Our starting design was a nanobody of 119 residues, modelled against a TonB C-terminal domain-containing protein from Weeksellaceae. It sat with its CDR3 paired along a target strand and its side chains reaching toward a neighbouring helix. Every structure and binding outcome here came from computation rather than experiment.

The target: MKKIYPLLFVFLGLFVSAQETPVKTDSIYTMVEENAEFPGGIIEFRKAITNGFDASKIRGSGSLSCEATFVIDREGKISDIQYTGNASLGKEIVRTLSTIKTRWRPAKINGEPVKFMFRFPITMNFQ

The starting binder: EVQLLESGGGLVQPGGSLRLSCAASGRDFSLDFTAWFRQAPGKERELVSEIGYDDPPKYADSVKGRFTISRDNSKNTLYLQMNSLKPEDTAVYYCNAFDLEDDTFNIYWGQGTLVTVSS

Modelled complex:
């Protein structure tokens, strides 16, 4: 018992020292140690999207695709919502994402919150 | 590779009933959000009814009390029971569905089924 307690304090001190590699708080990362996560996970994020998305606004035929990107900041807020690909689909996904006010759990490197670029591909198929 | 196939449309007299079905193909497919839309000649496509995860069904004001949306997840099938049909319900009815697979948000439309309400 006594040996374990002194080793735990020394280990905590060494652990803290070993993990003090600075992160750049201004940088937007695409690779992290802990991923950003929507509260309740991907299923709850999907529900938030489907509840806000108006599929009737999309004009086109066949198969449409786009990819949305957005920044999840160190406080879990989303910003800088952009798209590439089909404009009709992209404009609607951007609108939908901007209505979701739920804070994400931020991505982390060495236990520190970082800005993270999230990529979200979308397809719409007409039959 | 989800495909949606609507059926059950046809010609019916005012005051009649029809039941529309939308079968989703895909062995492990799970519908997250499903809806019925309609498009009358010369009009824009409009939402008729929708049903999501835990939310109660929603209806357009023009069909409340007459139409009932339901789904049978064991058959991957969406239904629209249409009662007290009126000429203004004449339209092509479309099934719409959403899912998430392989981190891609997928949105599907069927080809539609024609409903004609005429005396």
């Amino acid at each position: 018992m006594k040996k374990i307690y002194p080793l735990l304090f020394v280990f905590l001190g060494l652990f803290v020292s070993a993990q003090e590699t600075p992160v750049k708080t201004d940088s937007i990362y695409t690779m992290v140690e802990e991923n950003a996560e929507f509260p309740g996970g991907i299923i709850e994020f999907r529900k938030a999207i489907t509840n806000g998305f108006d599929a009737s606004k999309i004009r086109g035929s066949g198969s449409l695709s786009c990819e949305a990107t957005f920044v999840i900041d160190r406080e879990g807020k989303i910003s800088d919502i952009q798209y590439t690909g089909n404009a009709s689909l992209g404009k609607e996904i951007v609108r939908t994402l901007s209505t979701i006010k739920t804070r994400w759990r931020p991505a982390k490197i060495n236990g520190e919150p970082v800005k993270f670029m999230f990529r979200f591909p979308i397809t719409m198929n007409f039959q | 590779e989800v495909q949606l196939l609507e059926s059950g449309g046809g010609l019916v007299q005012p005051g009649g009933s029809l039941r529309l079905s939308c079968a989703a193909s895909g062995r492990d497919f799970s519908l997250d959000f499903t809806a019925w839309f309609r498009q009358a000649p010369g009009k824009e496509r409009e939402l008729v009814s929708e049903i999501g995860y835990d939310d109660p069904p929603k209806y357009a004001d023009s069909v409340k009390g007459r139409f009932t949306i339901s789904r049978d997840n064991s058959k991957n099938t969406l239904y629209l029971q249409m009662n007290s049909l009126k000429p203004e319900d004449t339209a092509v009815y479309y099934c719409n569905a959403f899912d998430l697979e392989d981190d891609t948000f997928n949105i599907y439309w069927g080809q539609g089924t024609l409903v004609t309400v005429s005396s």

Numbering sequentially along each chain, binder F105, I107 and W109 made backbone hydrogen bonds along the target from P121 to Q127. Their side chains covered a largely hydrophobic surface, including target I49, F53, I122, M124 and F126. From CDR2, binder Y53 and D54 met the target helix at K47.

Our first mutant was D103L, and predicted binding fell far below that of the start. Binder D103, in CDR3, had only grazed target P121, yet with leucine the complex could not be placed reliably. So light a contact did not explain the loss.

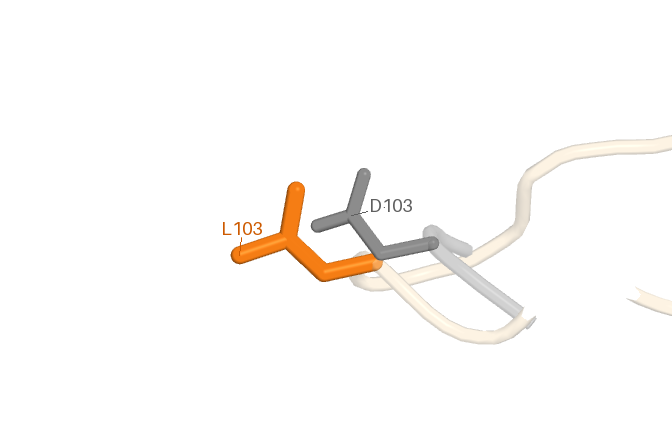
D103L, with the old side chain gray and the new one orange; target residues, blue in other close-ups, are too distant to appear. Dashes in these pictures mark polar contacts in a single prediction; the text follows the consensus of the predictions, so the two can differ.

D99Y, also in CDR3, brought a decline in predicted affinity. The aspartate had no steady partner on the target, and tyrosine merely brushed target R46. The pose shifted, bringing binder D55 into a salt bridge with target K47 but taking binder F98 off target F53. Perhaps the larger ring disturbed how the loop sat.

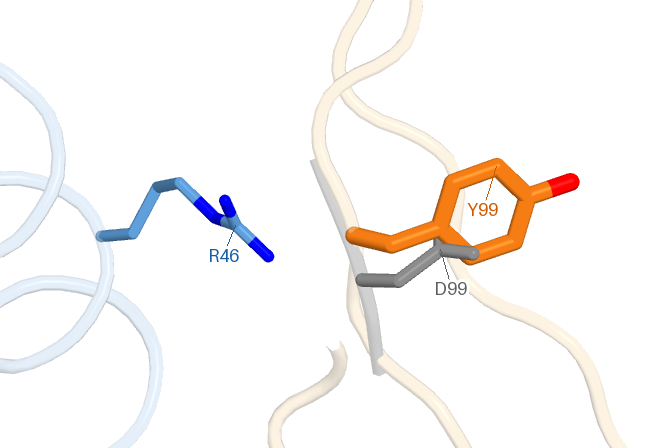
D99Y beside target R46.

With D103M, modelled binding weakened sharply. Methionine reached target I42 and F118, but binder Y53 left target K47 and binder T104 left target I122. Both hydrophobic swaps at 103 had now fared badly, suggesting that this part of the loop preferred a polar residue.

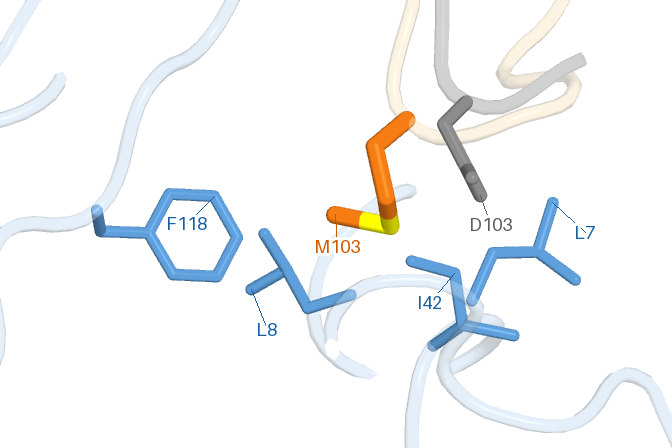
D103M with target L7, L8, I42 and F118.

Carrying Y53Q, the binder was predicted to bind less well. The CDR2 tyrosine had rested against target K47, whereas glutamine found no lasting contact. An aromatic ring offers a broad face to lysine's carbon chain, and losing that support probably mattered.

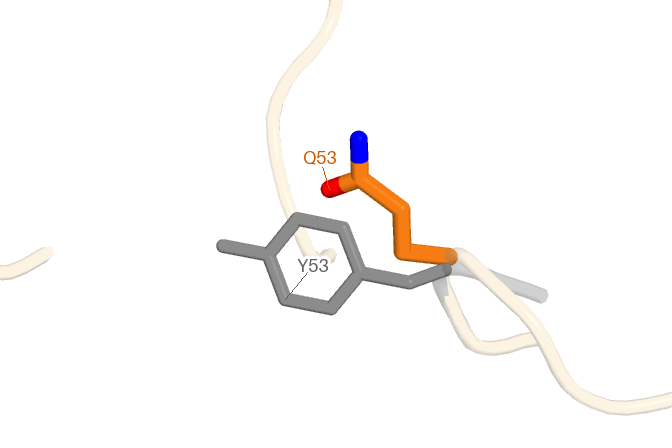
Y53Q, with the old binder laid onto the new pose and no target residue near enough to draw.

Once F105S was introduced, the computed interaction weakened greatly. Binder F105 had bridged the target's helix and strand, touching R46, I49, T50, F120 and I122. With serine, no dependable pose emerged. A small polar side chain presumably could not fill that hydrophobic space.

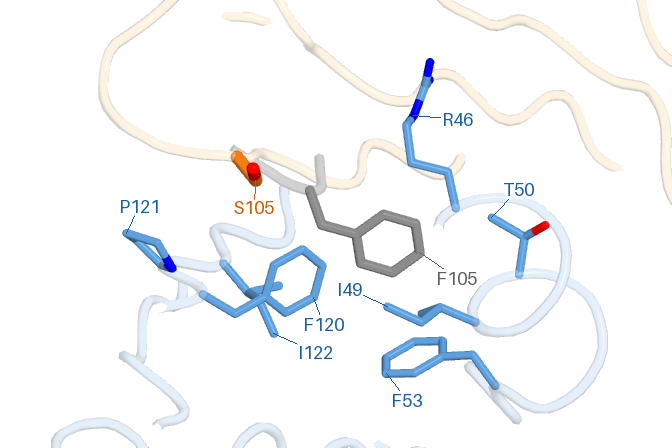
F105S among target R46, I49, T50, F120 and I122.

Predicted affinity after Y108R was essentially unchanged. The CDR3 tyrosine had lain against target N125, which arginine only skimmed. Elsewhere, binder E44 gained a salt bridge to target R59, while binder L100 lost its backbone hydrogen bond to target R46. Gains and losses may have balanced, and the starting design remained the current lead.

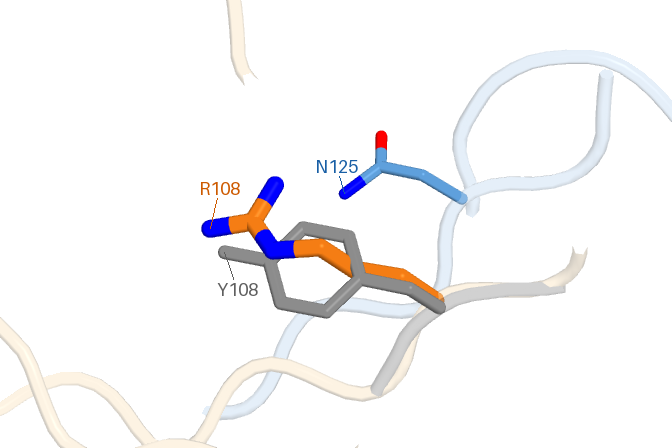
Y108R next to target N125.

For L100A, the prediction was weaker binding than the current lead. Alanine still touched target R46, but leucine's backbone hydrogen bond to that residue was gone, and binder F105 slipped off target T50. Bulk at this CDR3 position seemed to help seat the loop against the helix.

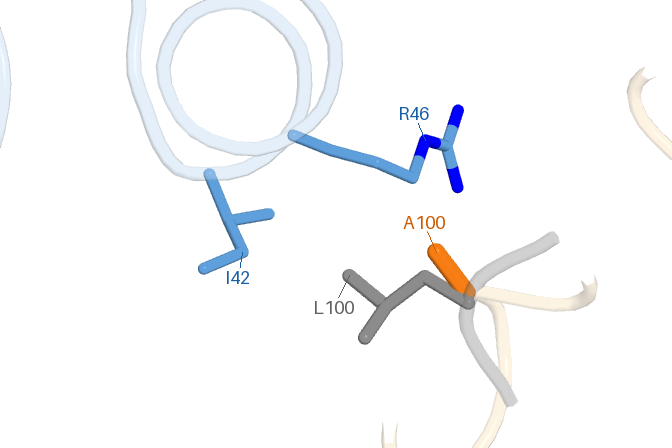
L100A with target I42 and R46.

L100K and F105D together gave a steep decline in computed affinity. The old side chains had both leaned on the target helix; the mutant had no convincing placement. Putting aspartate into a hydrophobic site was a plausible cause, given the serine result, but lysine's share could not be separated.

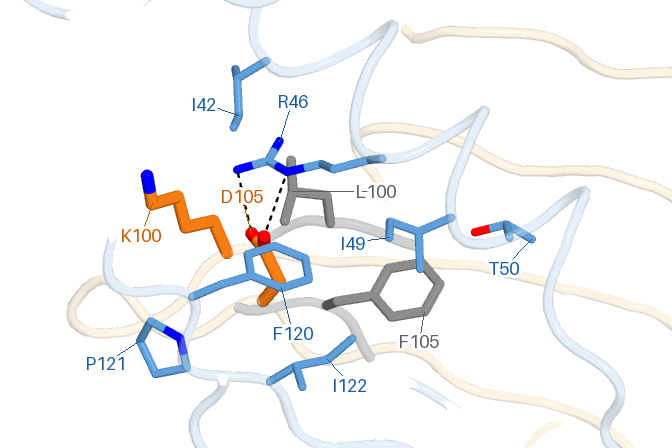
L100K and F105D near target R46, I49, T50, F120 and I122.

With N106S, predicted binding improved, and this mutant became the current lead. Serine kept the hydrogen bond that asparagine had made to target T123, and binder T104 now nestled against T123 too. The shorter side chain may have let CDR3 settle more snugly along the strand. The gain came despite binder D54 approaching the like charge of target E44.

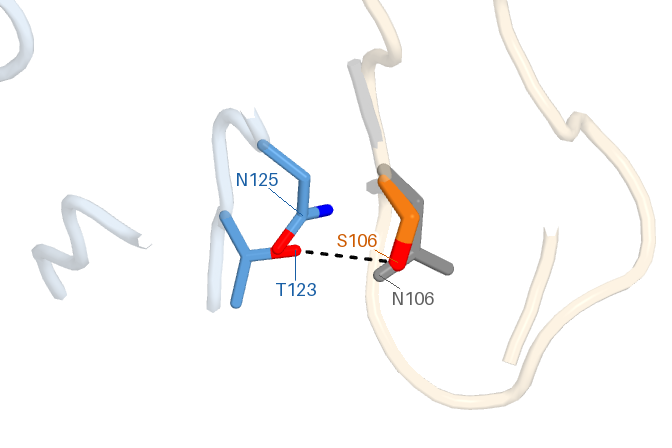
N106S alongside target T123 and N125.

Carrying I107Y on top of that, the binder was severely impaired in modelled binding. The CDR3 isoleucine had fitted against target F53 and M124 while its backbone paired with target T123 and N125. Tyrosine left no trustworthy pose. Its longer, hydroxyl-tipped side chain may have crowded the site and disrupted the pairing.

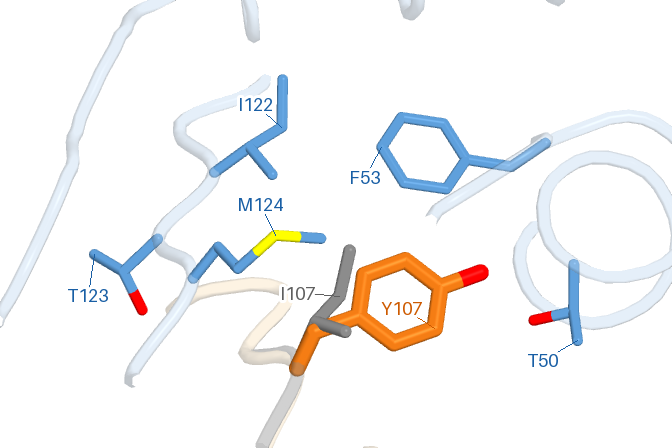
I107Y among target T50, F53, I122, T123 and M124.

Once L100F was introduced, the predicted interaction strengthened. Leucine had contacted target R46 and K47; phenylalanine kept R46 and extended to target I49, T50 and F120. Binder F105 also picked up target F53 and I93. Broader hydrophobic packing apparently outweighed the loss of polar contacts, including the salt bridge from binder D54 to target K47. The current lead now carried N106S and L100F.

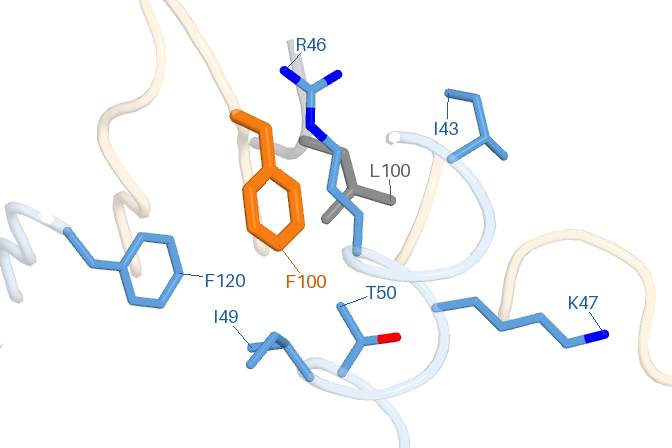
L100F with target R46, K47, I49, T50 and F120.

Expected affinity after D103N stayed about the same. In the current lead, binder D103 formed a salt bridge with target R46. Asparagine gave that up and lightly touched target F120 and P121, while binder D54 regained target K47. The charge therefore looked dispensable in this setting, with a similarly sized polar residue in its place. The swap was not kept.

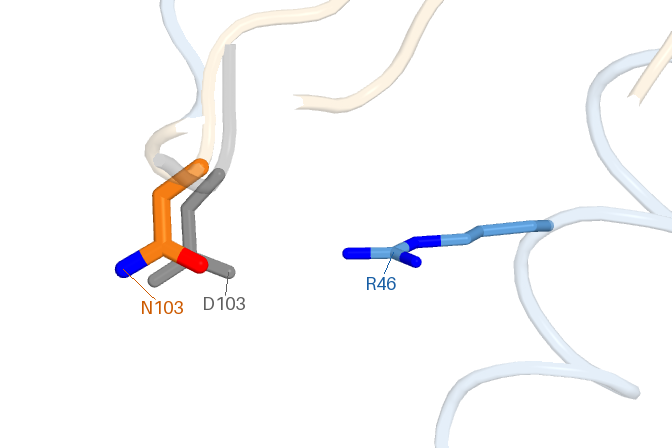
D103N beside target R46.

The next mutant combined F98K and F105L, and the prediction was improved binding. At binder position 98, phenylalanine had rested on target T50 and A55; lysine stayed against T50 and hydrogen-bonded to the target backbone at T50 and F53. Its amino group is well suited to the free carbonyls near a helix end. At 105, leucine covered less than phenylalanine but contacted target T50, F53 and I122 and preserved the strand pairing. Binder S106 lost its hydrogen bond to target T123. Both swaps entered the current lead, and neither could take the credit alone.

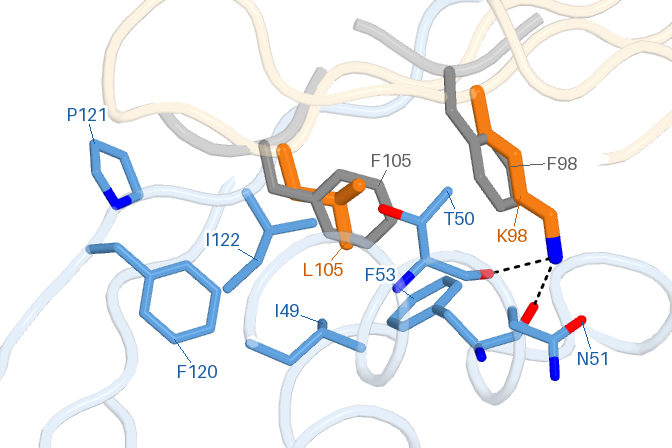
F98K and F105L with target I49, T50, N51, F53, F120 and I122.

K98Q produced a decline from the current lead in predicted affinity. Glutamine lost lysine's hydrogen bonds to the target backbone and made only glancing contact with target T50, F53 and A55. Binder L105 also came away from target T50 and F53. This suggested that lysine's reach or charge mattered, beyond simply being polar.

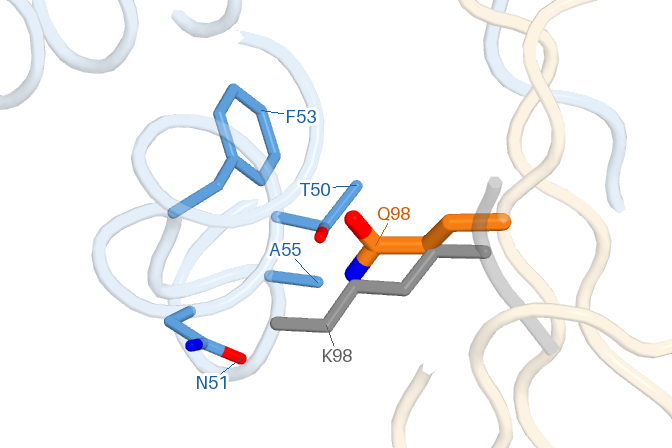
K98Q near target T50, N51, F53 and A55.

With F100L, a return to the original residue, computed binding weakened markedly. Leucine touched target R46, I49 and F120 as phenylalanine had, and even added a backbone hydrogen bond to R46. However, binder Y53 and L105 both left target T50, and binder D103 lost its salt bridge to target R46. The ring probably filled the site better and supported those neighbouring contacts.

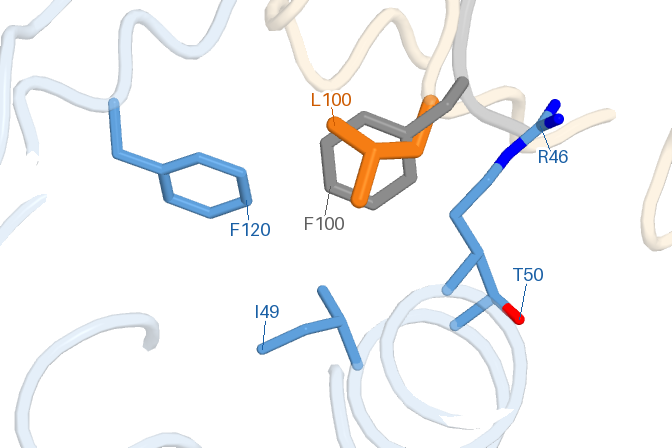
F100L among target R46, I49, T50 and F120.

The best design overall thus carried F98K, L100F, F105L and N106S. It had a confidently modelled interface and was predicted to bind far better than the start.

Its sequence: EVQLLESGGGLVQPGGSLRLSCAASGRDFSLDFTAWFRQAPGKERELVSEIGYDDPPKYADSVKGRFTISRDNSKNTLYLQMNSLKPEDTAVYYCNAKDFEDDTLSIYWGQGTLVTVSS

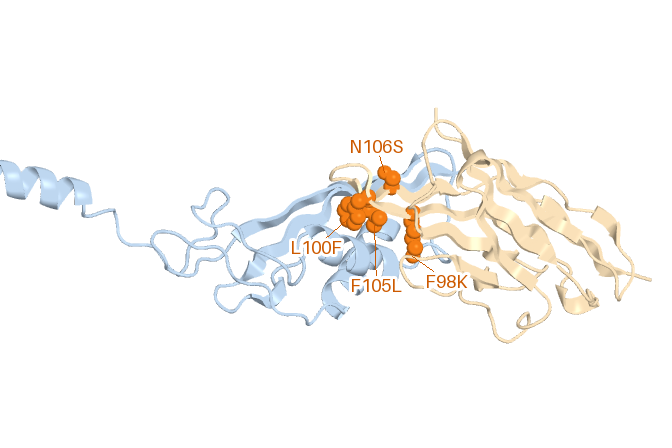
The whole final complex, with the target pale blue, the binder pale orange and the side chains that differ from the start as orange spheres.

So what did this target want from a binder? The predictions favoured backbone pairing along its strand through binder positions 105, 107 and 109, with hydrophobic side chains on the adjoining surface: leucine or phenylalanine at 105, isoleucine at 107, and the tryptophan at 109, which was never varied. Against the target helix, they favoured aromatic rings at binder positions 100 and 53 and, alongside L105, a lysine at 98 that reached the target backbone. Small polar residues suited the binder nearby, with serine at 106 and aspartate or asparagine at 103, while 108 tolerated arginine.

The predictions argued against a small polar or acidic residue at binder position 105, tyrosine at 99 or 107, glutamine at 53 or 98, less bulk at 100, and hydrophobic residues at 103, even when they brought new contacts.